Scientist: How does a nanobody grip a surface where acidic side chains, which favor water, lie beside greasy ones that avoid it? That is the problem posed by this site on a DUF892 family protein from Pseudomonadota.

The target sequence is: MEMTMQLSRTVKGQEEIFNLGHTLRPKYRQLLFCIGNGISFGELCSKHPKCVEIESMVNELLQTGFIQSLRNMTSAEPDTSAASAPATAAIAAPAQVAGSLDDAQAYAMEFIATLVGTKSPAYKQMSAVQDIAGFKALLPMCRKVIAAVASPHQAAEMETGALQRLGA

The starting nanobody is: QVQLQESGGGLVQPGGSLRLSCAASGTPFFSFMVGWYRQAPGKERELVASIRRRGRAYYAESVEGRFTISRDNVKNTLYLQMNSLKPEDTAMYYCRDYVDDSWGQGTQVTVSS

Colleague: Every structure and binding change here is computed, not measured. Numbering runs sequentially along each chain, without an antibody scheme. Initially, binder Phe32 in the CDR1 loop lies against a target helix, CDR2's Arg52, Arg54 and Arg56 meet target Asp102 and Asp103, and CDR3's Val99 rests on target Tyr123 and Ser127.

Scientist: Is Arg54Asp with Arg56Thr predicted to strengthen or weaken binding?

Colleague: Predicted to weaken it, so the start remains the running best. Binder Arg54 and Arg56 form salt bridges with target Asp102 and Asp103, respectively, whereas the variant has no reliable placement. Removing both positive charges and adding an acid probably makes a poor match for this patch.

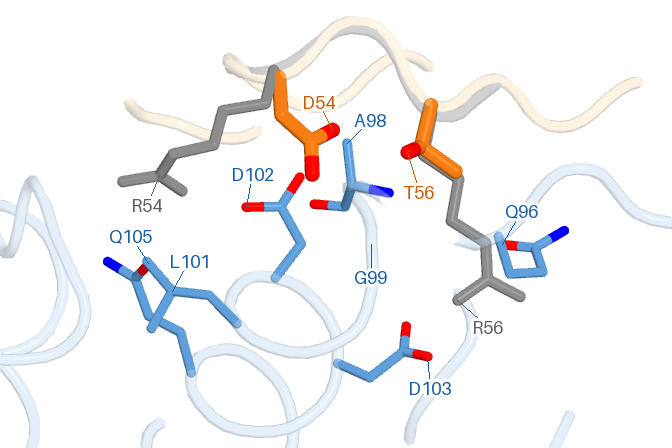
Arg54Asp and Arg56Thr are overlaid on the earlier pose near target Asp102, Asp103 and Gln105, with old side chains gray, new ones orange and target residues blue. These views use one predicted model apiece and draw its polar contacts as dashes; the text follows the consensus of the predictions, so the two can differ.

Scientist: Is Arg52Tyr with Arg56Ser a stronger or weaker binder than the running best?

Colleague: Neither; it is predicted to be about on par, and is not kept. Both salt bridges to target Asp103 go, but in a shifted pose Tyr52 lies against target Asp102 and Ala106, and Ser56 hydrogen-bonds to Asp102. These contacts may offset the loss.

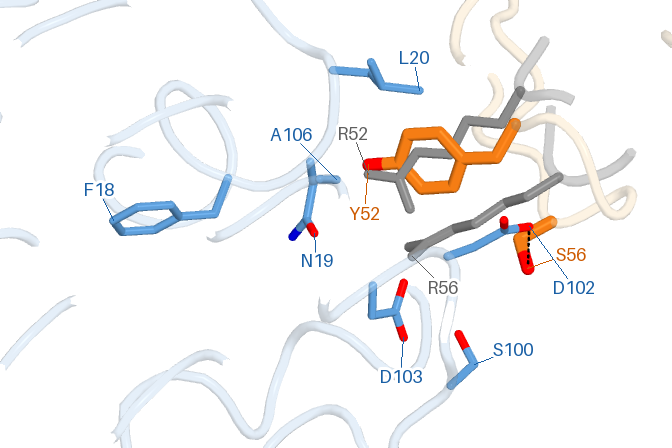
Arg52Tyr and Arg56Ser appear with target Phe18, Asp102, Asp103 and Ala106.

Scientist: Explain briefly how Tyr98Arg with Val99His changes binding.

Colleague: It boosts predicted binding, and both mutations carry forward. In CDR3, Tyr98 has no consistent partner, while Arg98 pairs with target Glu110 and hydrogen-bonds to the backbone of target Ile17, despite approaching the target's like-charged Arg29. His99 packs against target Met109 and Ala113 and hydrogen-bonds to Glu110 and Tyr123, which valine's side chain cannot do. The binder also shifts, and either mutation could account for the gain.

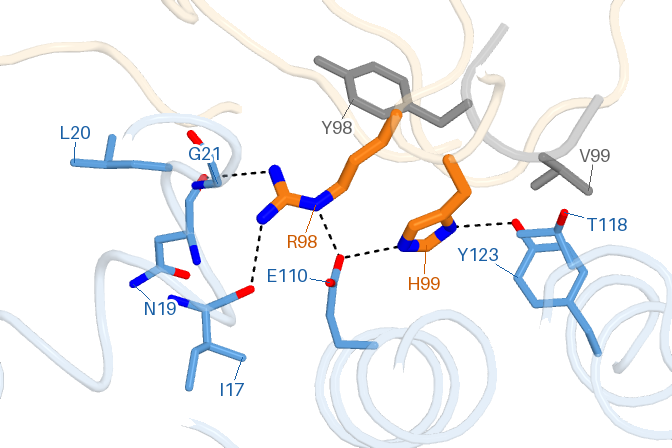
Tyr98Arg and Val99His appear with target Ile17, Glu110 and Tyr123.

Scientist: Does Arg54Leu strengthen the binder's hold?

Colleague: No, predicted binding gets far weaker. Arg54 makes a salt bridge with target Asp102 and a hydrogen bond with target Gln105. Leucine's hydrocarbon side chain can supply neither, which may be why no dependable pose emerges.

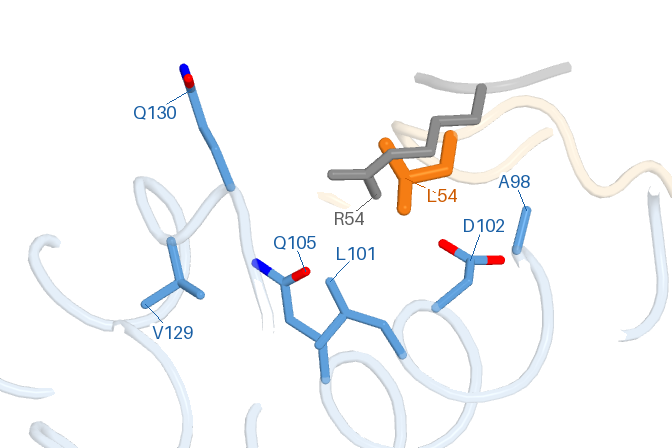
Arg54Leu appears with target Leu101, Asp102 and Gln105.

Scientist: Is Arg98Phe expected to strengthen or weaken binding?

Colleague: Expected to weaken it. The salt bridge to target Glu110 disappears, and the phenyl ring only grazes target Tyr123. As the binder moves, its His99 also loses hydrogen bonds to both residues, so some of the cost may come through that neighbor.

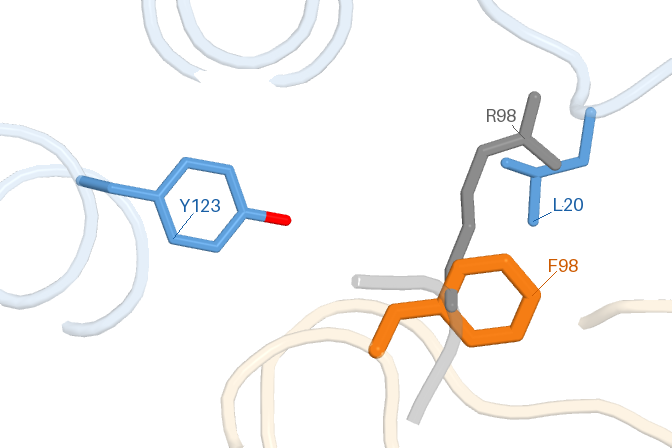
Arg98Phe appears with target Leu20 and Tyr123, the old binder overlaid on the new pose.

Scientist: Is Arg52Asn stronger or weaker than the running best?

Colleague: Far weaker, by prediction, with no convincing pose. Binder Arg52 now bridges to both target Asp102 and Asp103. Short, neutral asparagine may lack both arginine's electrostatic attraction and the packing surface that tyrosine offers in the earlier pair.

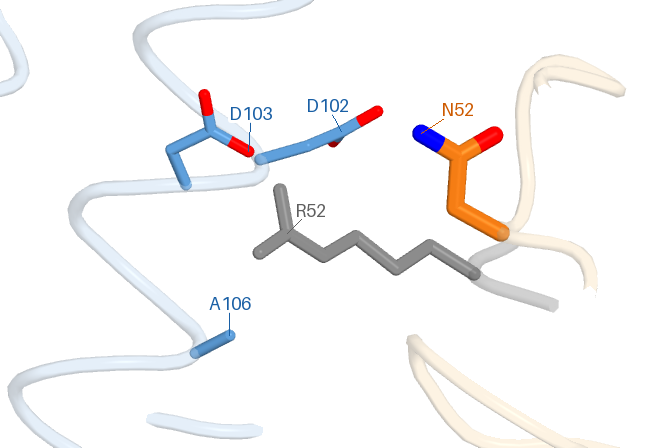
Arg52Asn appears with target Asp102, Asp103 and Ala106.

Scientist: How does Tyr58Met change binding?

Colleague: It boosts modelled binding and joins the running best. In CDR2, Tyr58 rests on target Asn19, while Met58 settles against target Gln6, Leu70 and Asn72. The binder repositions, bringing its framework residues Tyr37 and Leu47 onto target Val11 and Leu70, and its Met33 onto target Asn37. Flexible methionine plausibly allows this new packing arrangement.

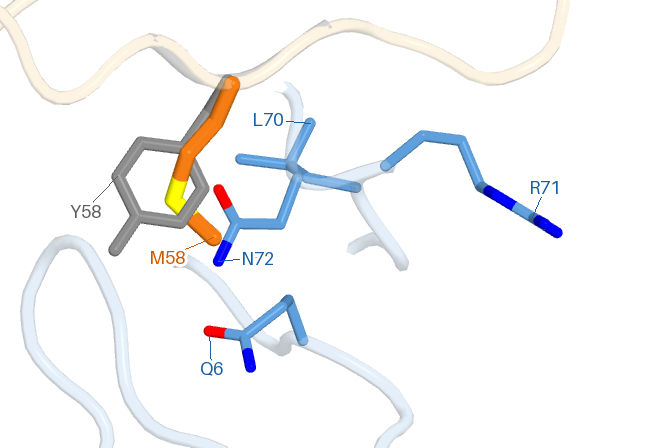
Tyr58Met appears with target Gln6, Leu70 and Asn72, the old binder overlaid on the new pose.

Scientist: Does Arg52Lys with Arg54Ile strengthen the hold?

Colleague: No, computed binding gets much weaker, and the placement becomes uncertain. Lysine retains the charge that Arg52 offers target Asp103. Isoleucine, however, cannot reproduce Arg54's bonds to target Asp102, Gln105 and the backbone of Val129 and Gln130. That resembles the leucine result, though this round cannot separate the two mutations.

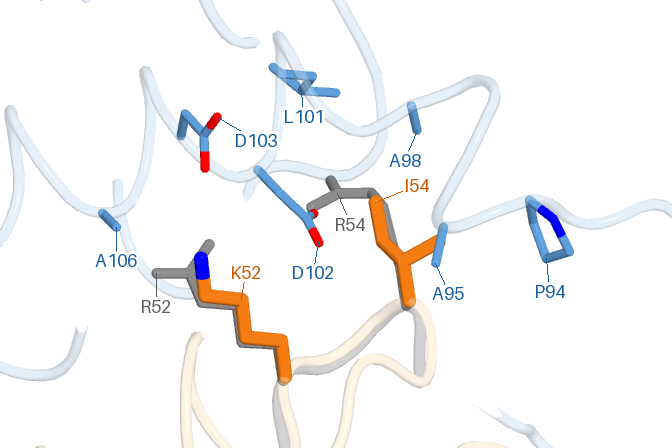
Arg52Lys and Arg54Ile are overlaid on the earlier pose near target Leu101, Asp102 and Asp103.

Scientist: Is Ala57Thr with Tyr59Arg predicted to strengthen or weaken binding?

Colleague: Predicted to weaken it. Binder Ala57 skims the target loop from Arg71 to Met73, while Tyr59 lies against Met73 and shares a backbone hydrogen bond with Arg71. Neither replacement keeps a stable contact, and the framework leaves target Val11 and Leu70. Added bulk or a positive charge near Arg71 might be responsible.

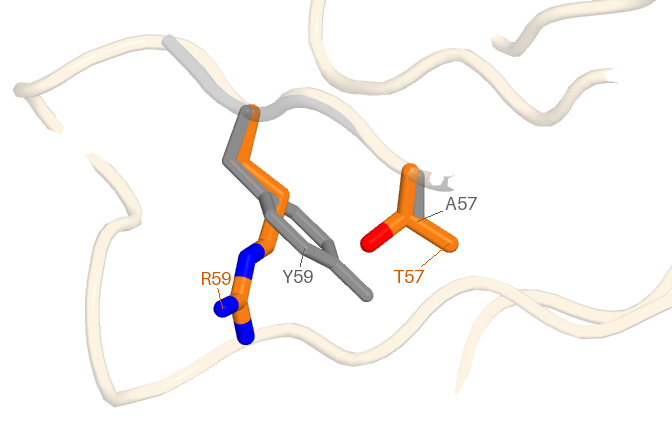
Ala57Thr and Tyr59Arg appear with the old binder overlaid on the new pose and no target residue near enough to draw.

Scientist: Is Arg53Trp with Tyr59Lys stronger or weaker than the running best?

Colleague: Far weaker, as modelled. Binder Arg53 hydrogen-bonds to the target backbone at Ser127 and Val129, and Tyr59 holds the target's Arg71 loop. Neither new residue finds a lasting partner, and the pose changes. Releasing two separate target regions at once may explain the size of the drop.

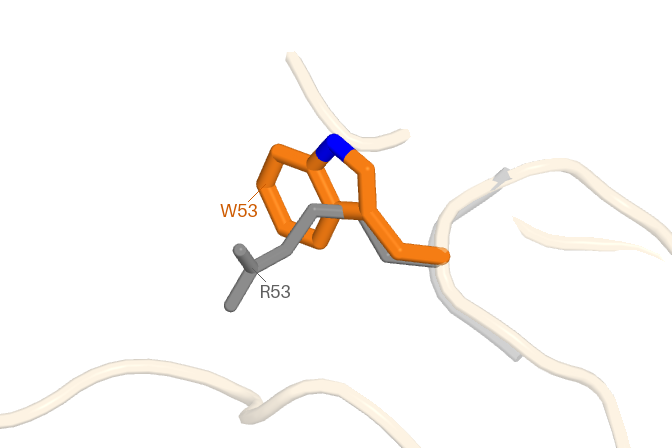
Arg53Trp appears with the old binder overlaid on the new pose and no target residue near enough to draw.

Scientist: How does Asp97Phe change binding?

Colleague: It sharply erodes predicted binding, leaving no trustworthy pose. Asp97 in CDR3 only brushes target Tyr123, so its contacts do not explain this. A large aromatic ring might disturb the loop's shape.

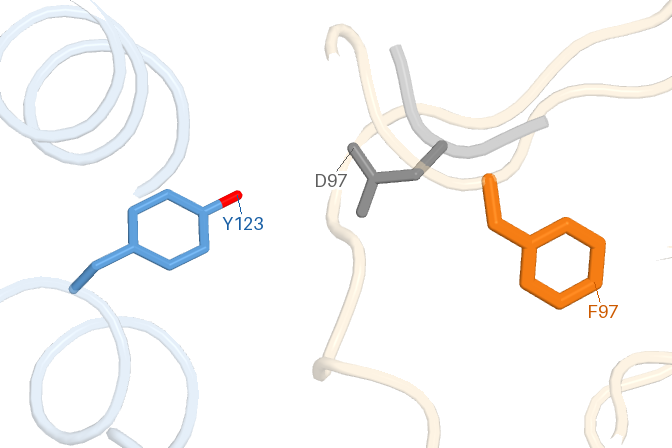
Asp97Phe appears with target Tyr123.

Scientist: Does His99Tyr strengthen the binder's grip?

Colleague: No, it is predicted to get far weaker. Binder His99 nestles among target Phe18, Met109, Ala113 and Thr118 while hydrogen-bonding to target Asn37, Glu110 and Tyr123. Tyrosine keeps some packing but, of those bonds, only the one to Glu110, and the binder shifts. Histidine's compact ring, with two nitrogens, seems better suited to this partly polar niche.

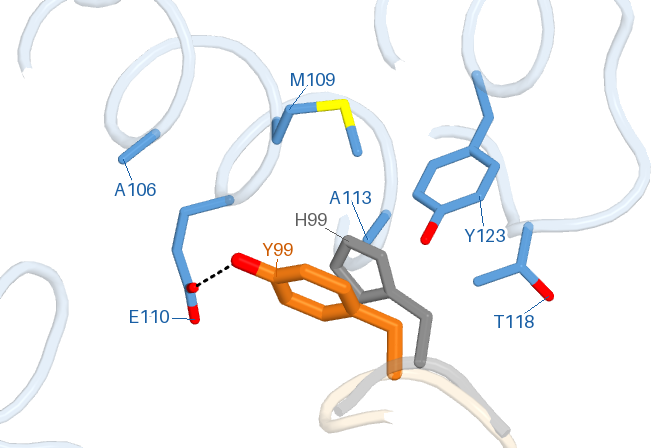
His99Tyr appears with target Glu110, Ala113 and Tyr123, the old binder overlaid on the new pose.

Scientist: Is Ala57Met with Met58Tyr expected to strengthen or weaken binding?

Colleague: Expected to weaken it. Met57 loses alanine's light contact with the target loop, and the restored Tyr58 lies on target Leu20 instead of Gln6, Leu70 and Asn72. Framework packing on target Val11 and Leu70 also goes. This agrees with the earlier preference for Met58, although Met57 may contribute.

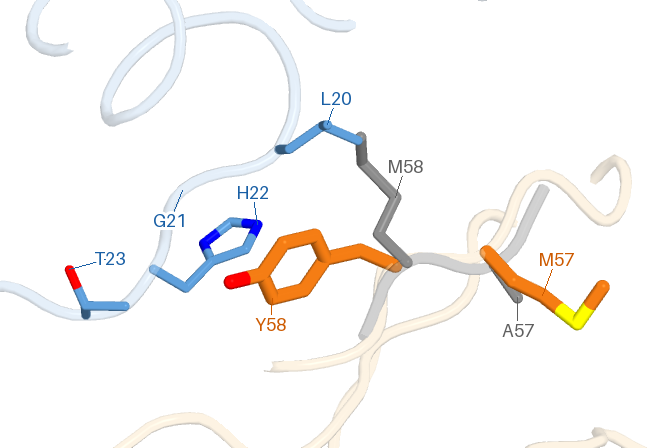
Ala57Met and Met58Tyr appear with target Leu20 and His22, the old binder overlaid on the new pose.

Scientist: Is Ser31Asn with Phe32Val stronger or weaker than the running best?

Colleague: Weaker, by prediction. In CDR1, Asn31 loses serine's faint contact with target Ser127. Val32 still meets target Gln105, Ala106 and Met109 but no longer reaches Asp102, and binder Arg53 moves from target Ser127 to Asp102 and Gln105. Valine may cover the helix less well, though its effect is not isolated.

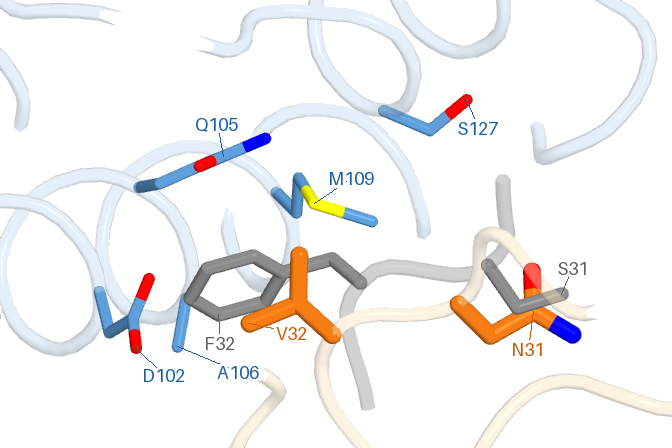
Ser31Asn and Phe32Val appear with target Asp102, Gln105, Ala106, Met109 and Ser127.

Scientist: Explain how Phe29Leu, Phe30Leu, Met33Glu and Arg98Ile together change binding.

Colleague: They boost predicted binding, and all four carry forward. In CDR1, position 29 has no regular partner either way, Leu30 gives up contacts with target Ser127 and Ala128, and Glu33 meets target Asn37 more lightly than methionine does. Ile98 loses arginine's hydrogen bonds to target Ser8, Arg9 and Asn37, but still leans on Asn37 and bonds through its backbone to target Gln14. Binder Asp97 gains packing on target Tyr123. With mostly losses, the contacts do not explain the improvement, and no single mutation can take credit.

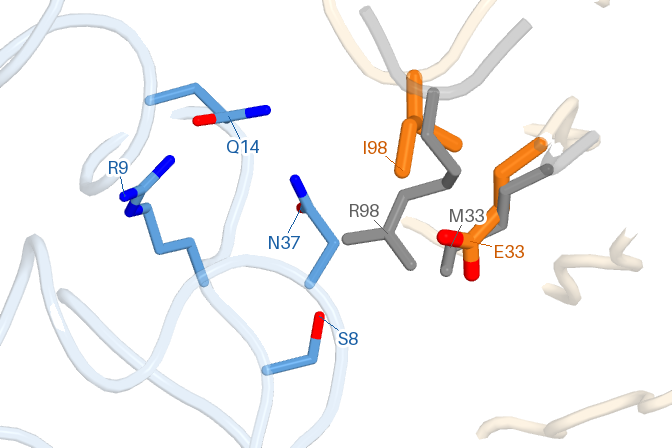
Arg98Ile and Met33Glu appear with target Ser8, Arg9, Gln14 and Asn37.

Scientist: Does combining Arg53Leu, Ala57Arg, Asp97Leu and His99Gln strengthen the hold?

Colleague: No, modelled binding gets far weaker. Leu53 trades a hydrogen bond to target Ser127 for packing on target Gln105 and Met109, while Arg57 reaches target Met73 and Glu77. Leu97 loses target Tyr123, and Gln99 keeps some packing but none of histidine's hydrogen bonds. Binder Phe32 is displaced too. The new contacts apparently cannot repay these losses.

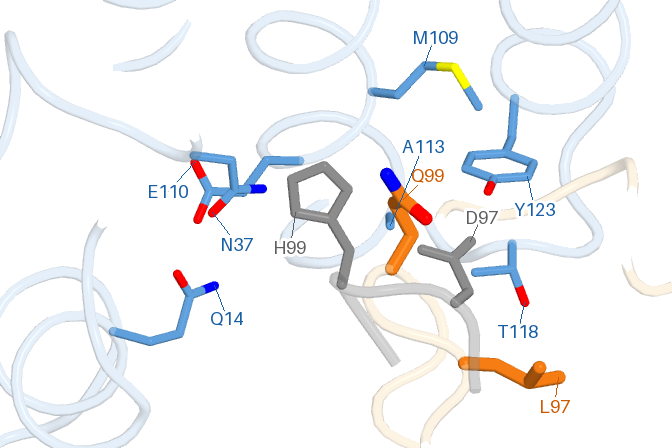
His99Gln and Asp97Leu appear with target Asn37, Glu110 and Tyr123.

Scientist: Is Phe32Asp with Ala57Met predicted to strengthen or weaken binding?

Colleague: Predicted to weaken it greatly, with no credible placement. Binder Phe32 covers the target helix from Asp102 to Met109, so aspartate would exchange a hydrophobic ring for a negative charge beside another acid. Methionine may also crowd the target loop that Ala57 skims.

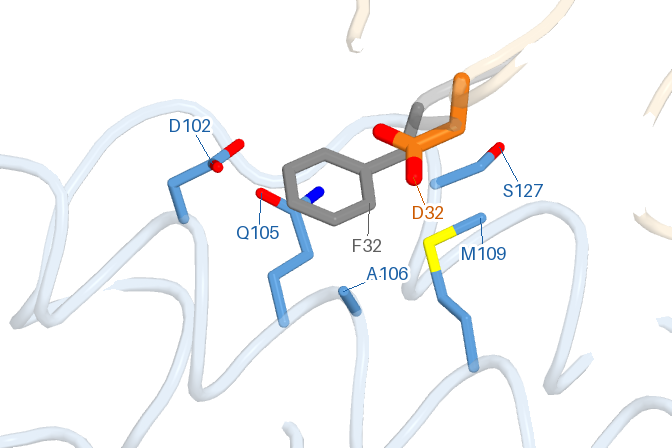
Phe32Asp appears with target Asp102, Ala106 and Met109.

Scientist: Is the variant with Glu33Trp, Arg52Met, Ala57Pro and Asp97Leu stronger or weaker than the running best?

Colleague: Far weaker, as computed, and its pose is unresolved. It removes the groups through which binder Arg52 pairs with target Asp103 and binder Asp97 hydrogen-bonds to target Tyr123. Tryptophan adds bulk near target Asn37, and proline constrains the CDR2 backbone. Any of these could matter.

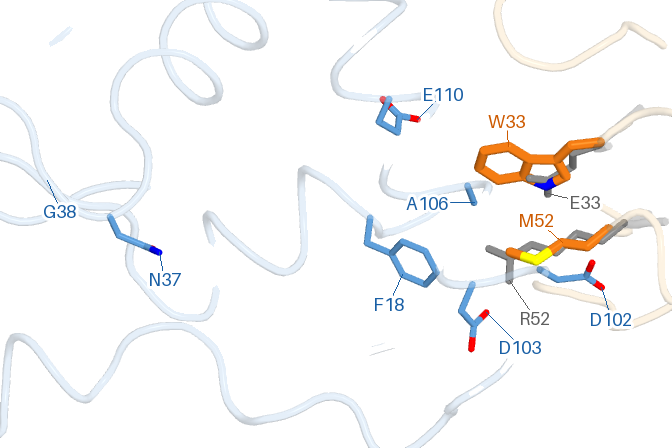
Arg52Met and Glu33Trp appear with target Asn37, Asp102 and Asp103.

Scientist: Which design comes out best overall?

Colleague: The one carrying Phe29Leu, Phe30Leu, Met33Glu, Tyr58Met, Tyr98Ile and Val99His relative to the start. Its predicted binding is far better than the starting design's, with moderate confidence in the modelled interface.

Its sequence is: QVQLQESGGGLVQPGGSLRLSCAASGTPLLSFEVGWYRQAPGKERELVASIRRRGRAMYAESVEGRFTISRDNVKNTLYLQMNSLKPEDTAMYYCRDIHDDSWGQGTQVTVSS

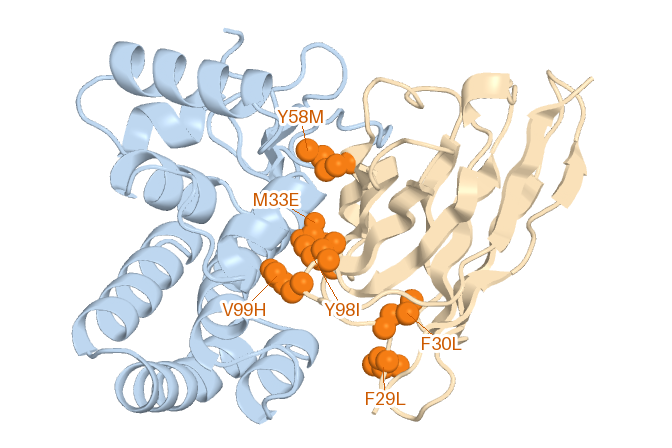
The whole final complex shows the target in pale blue and the binder in pale orange, with side chains that differ from the start as orange spheres.

Scientist: So what does this target want from a binder?

Colleague: The predictions favor arginines at binder positions 52 and 54, facing target Asp103 and Asp102, although Tyr52 is tolerated alongside Ser56 in the starting design. They favor histidine at 99, combining packing with hydrogen bonds to target Asn37, Glu110 and Tyr123, and aspartate at 97 beside it. Methionine at 58 suits the surface around target Leu70 and comes with extra framework packing.

Less directly, the combined mutations support an aromatic Phe32 against the target helix, Arg53 bonding to target backbone, and a small Ala57 with Tyr59 along the target's Arg71 loop. Binder Glu61 and Glu64 also pair with that arginine but are untested. Position 98 seems to depend on context: arginine and isoleucine each appear in an improved design, while phenylalanine lowers predicted binding.

The predictions argue against acidic or purely hydrophobic side chains at 54, asparagine at 52, hydrophobic replacements at 97 and tyrosine at 99. They favor hydrophobic packing that leaves the buried polar groups of the target with matching partners.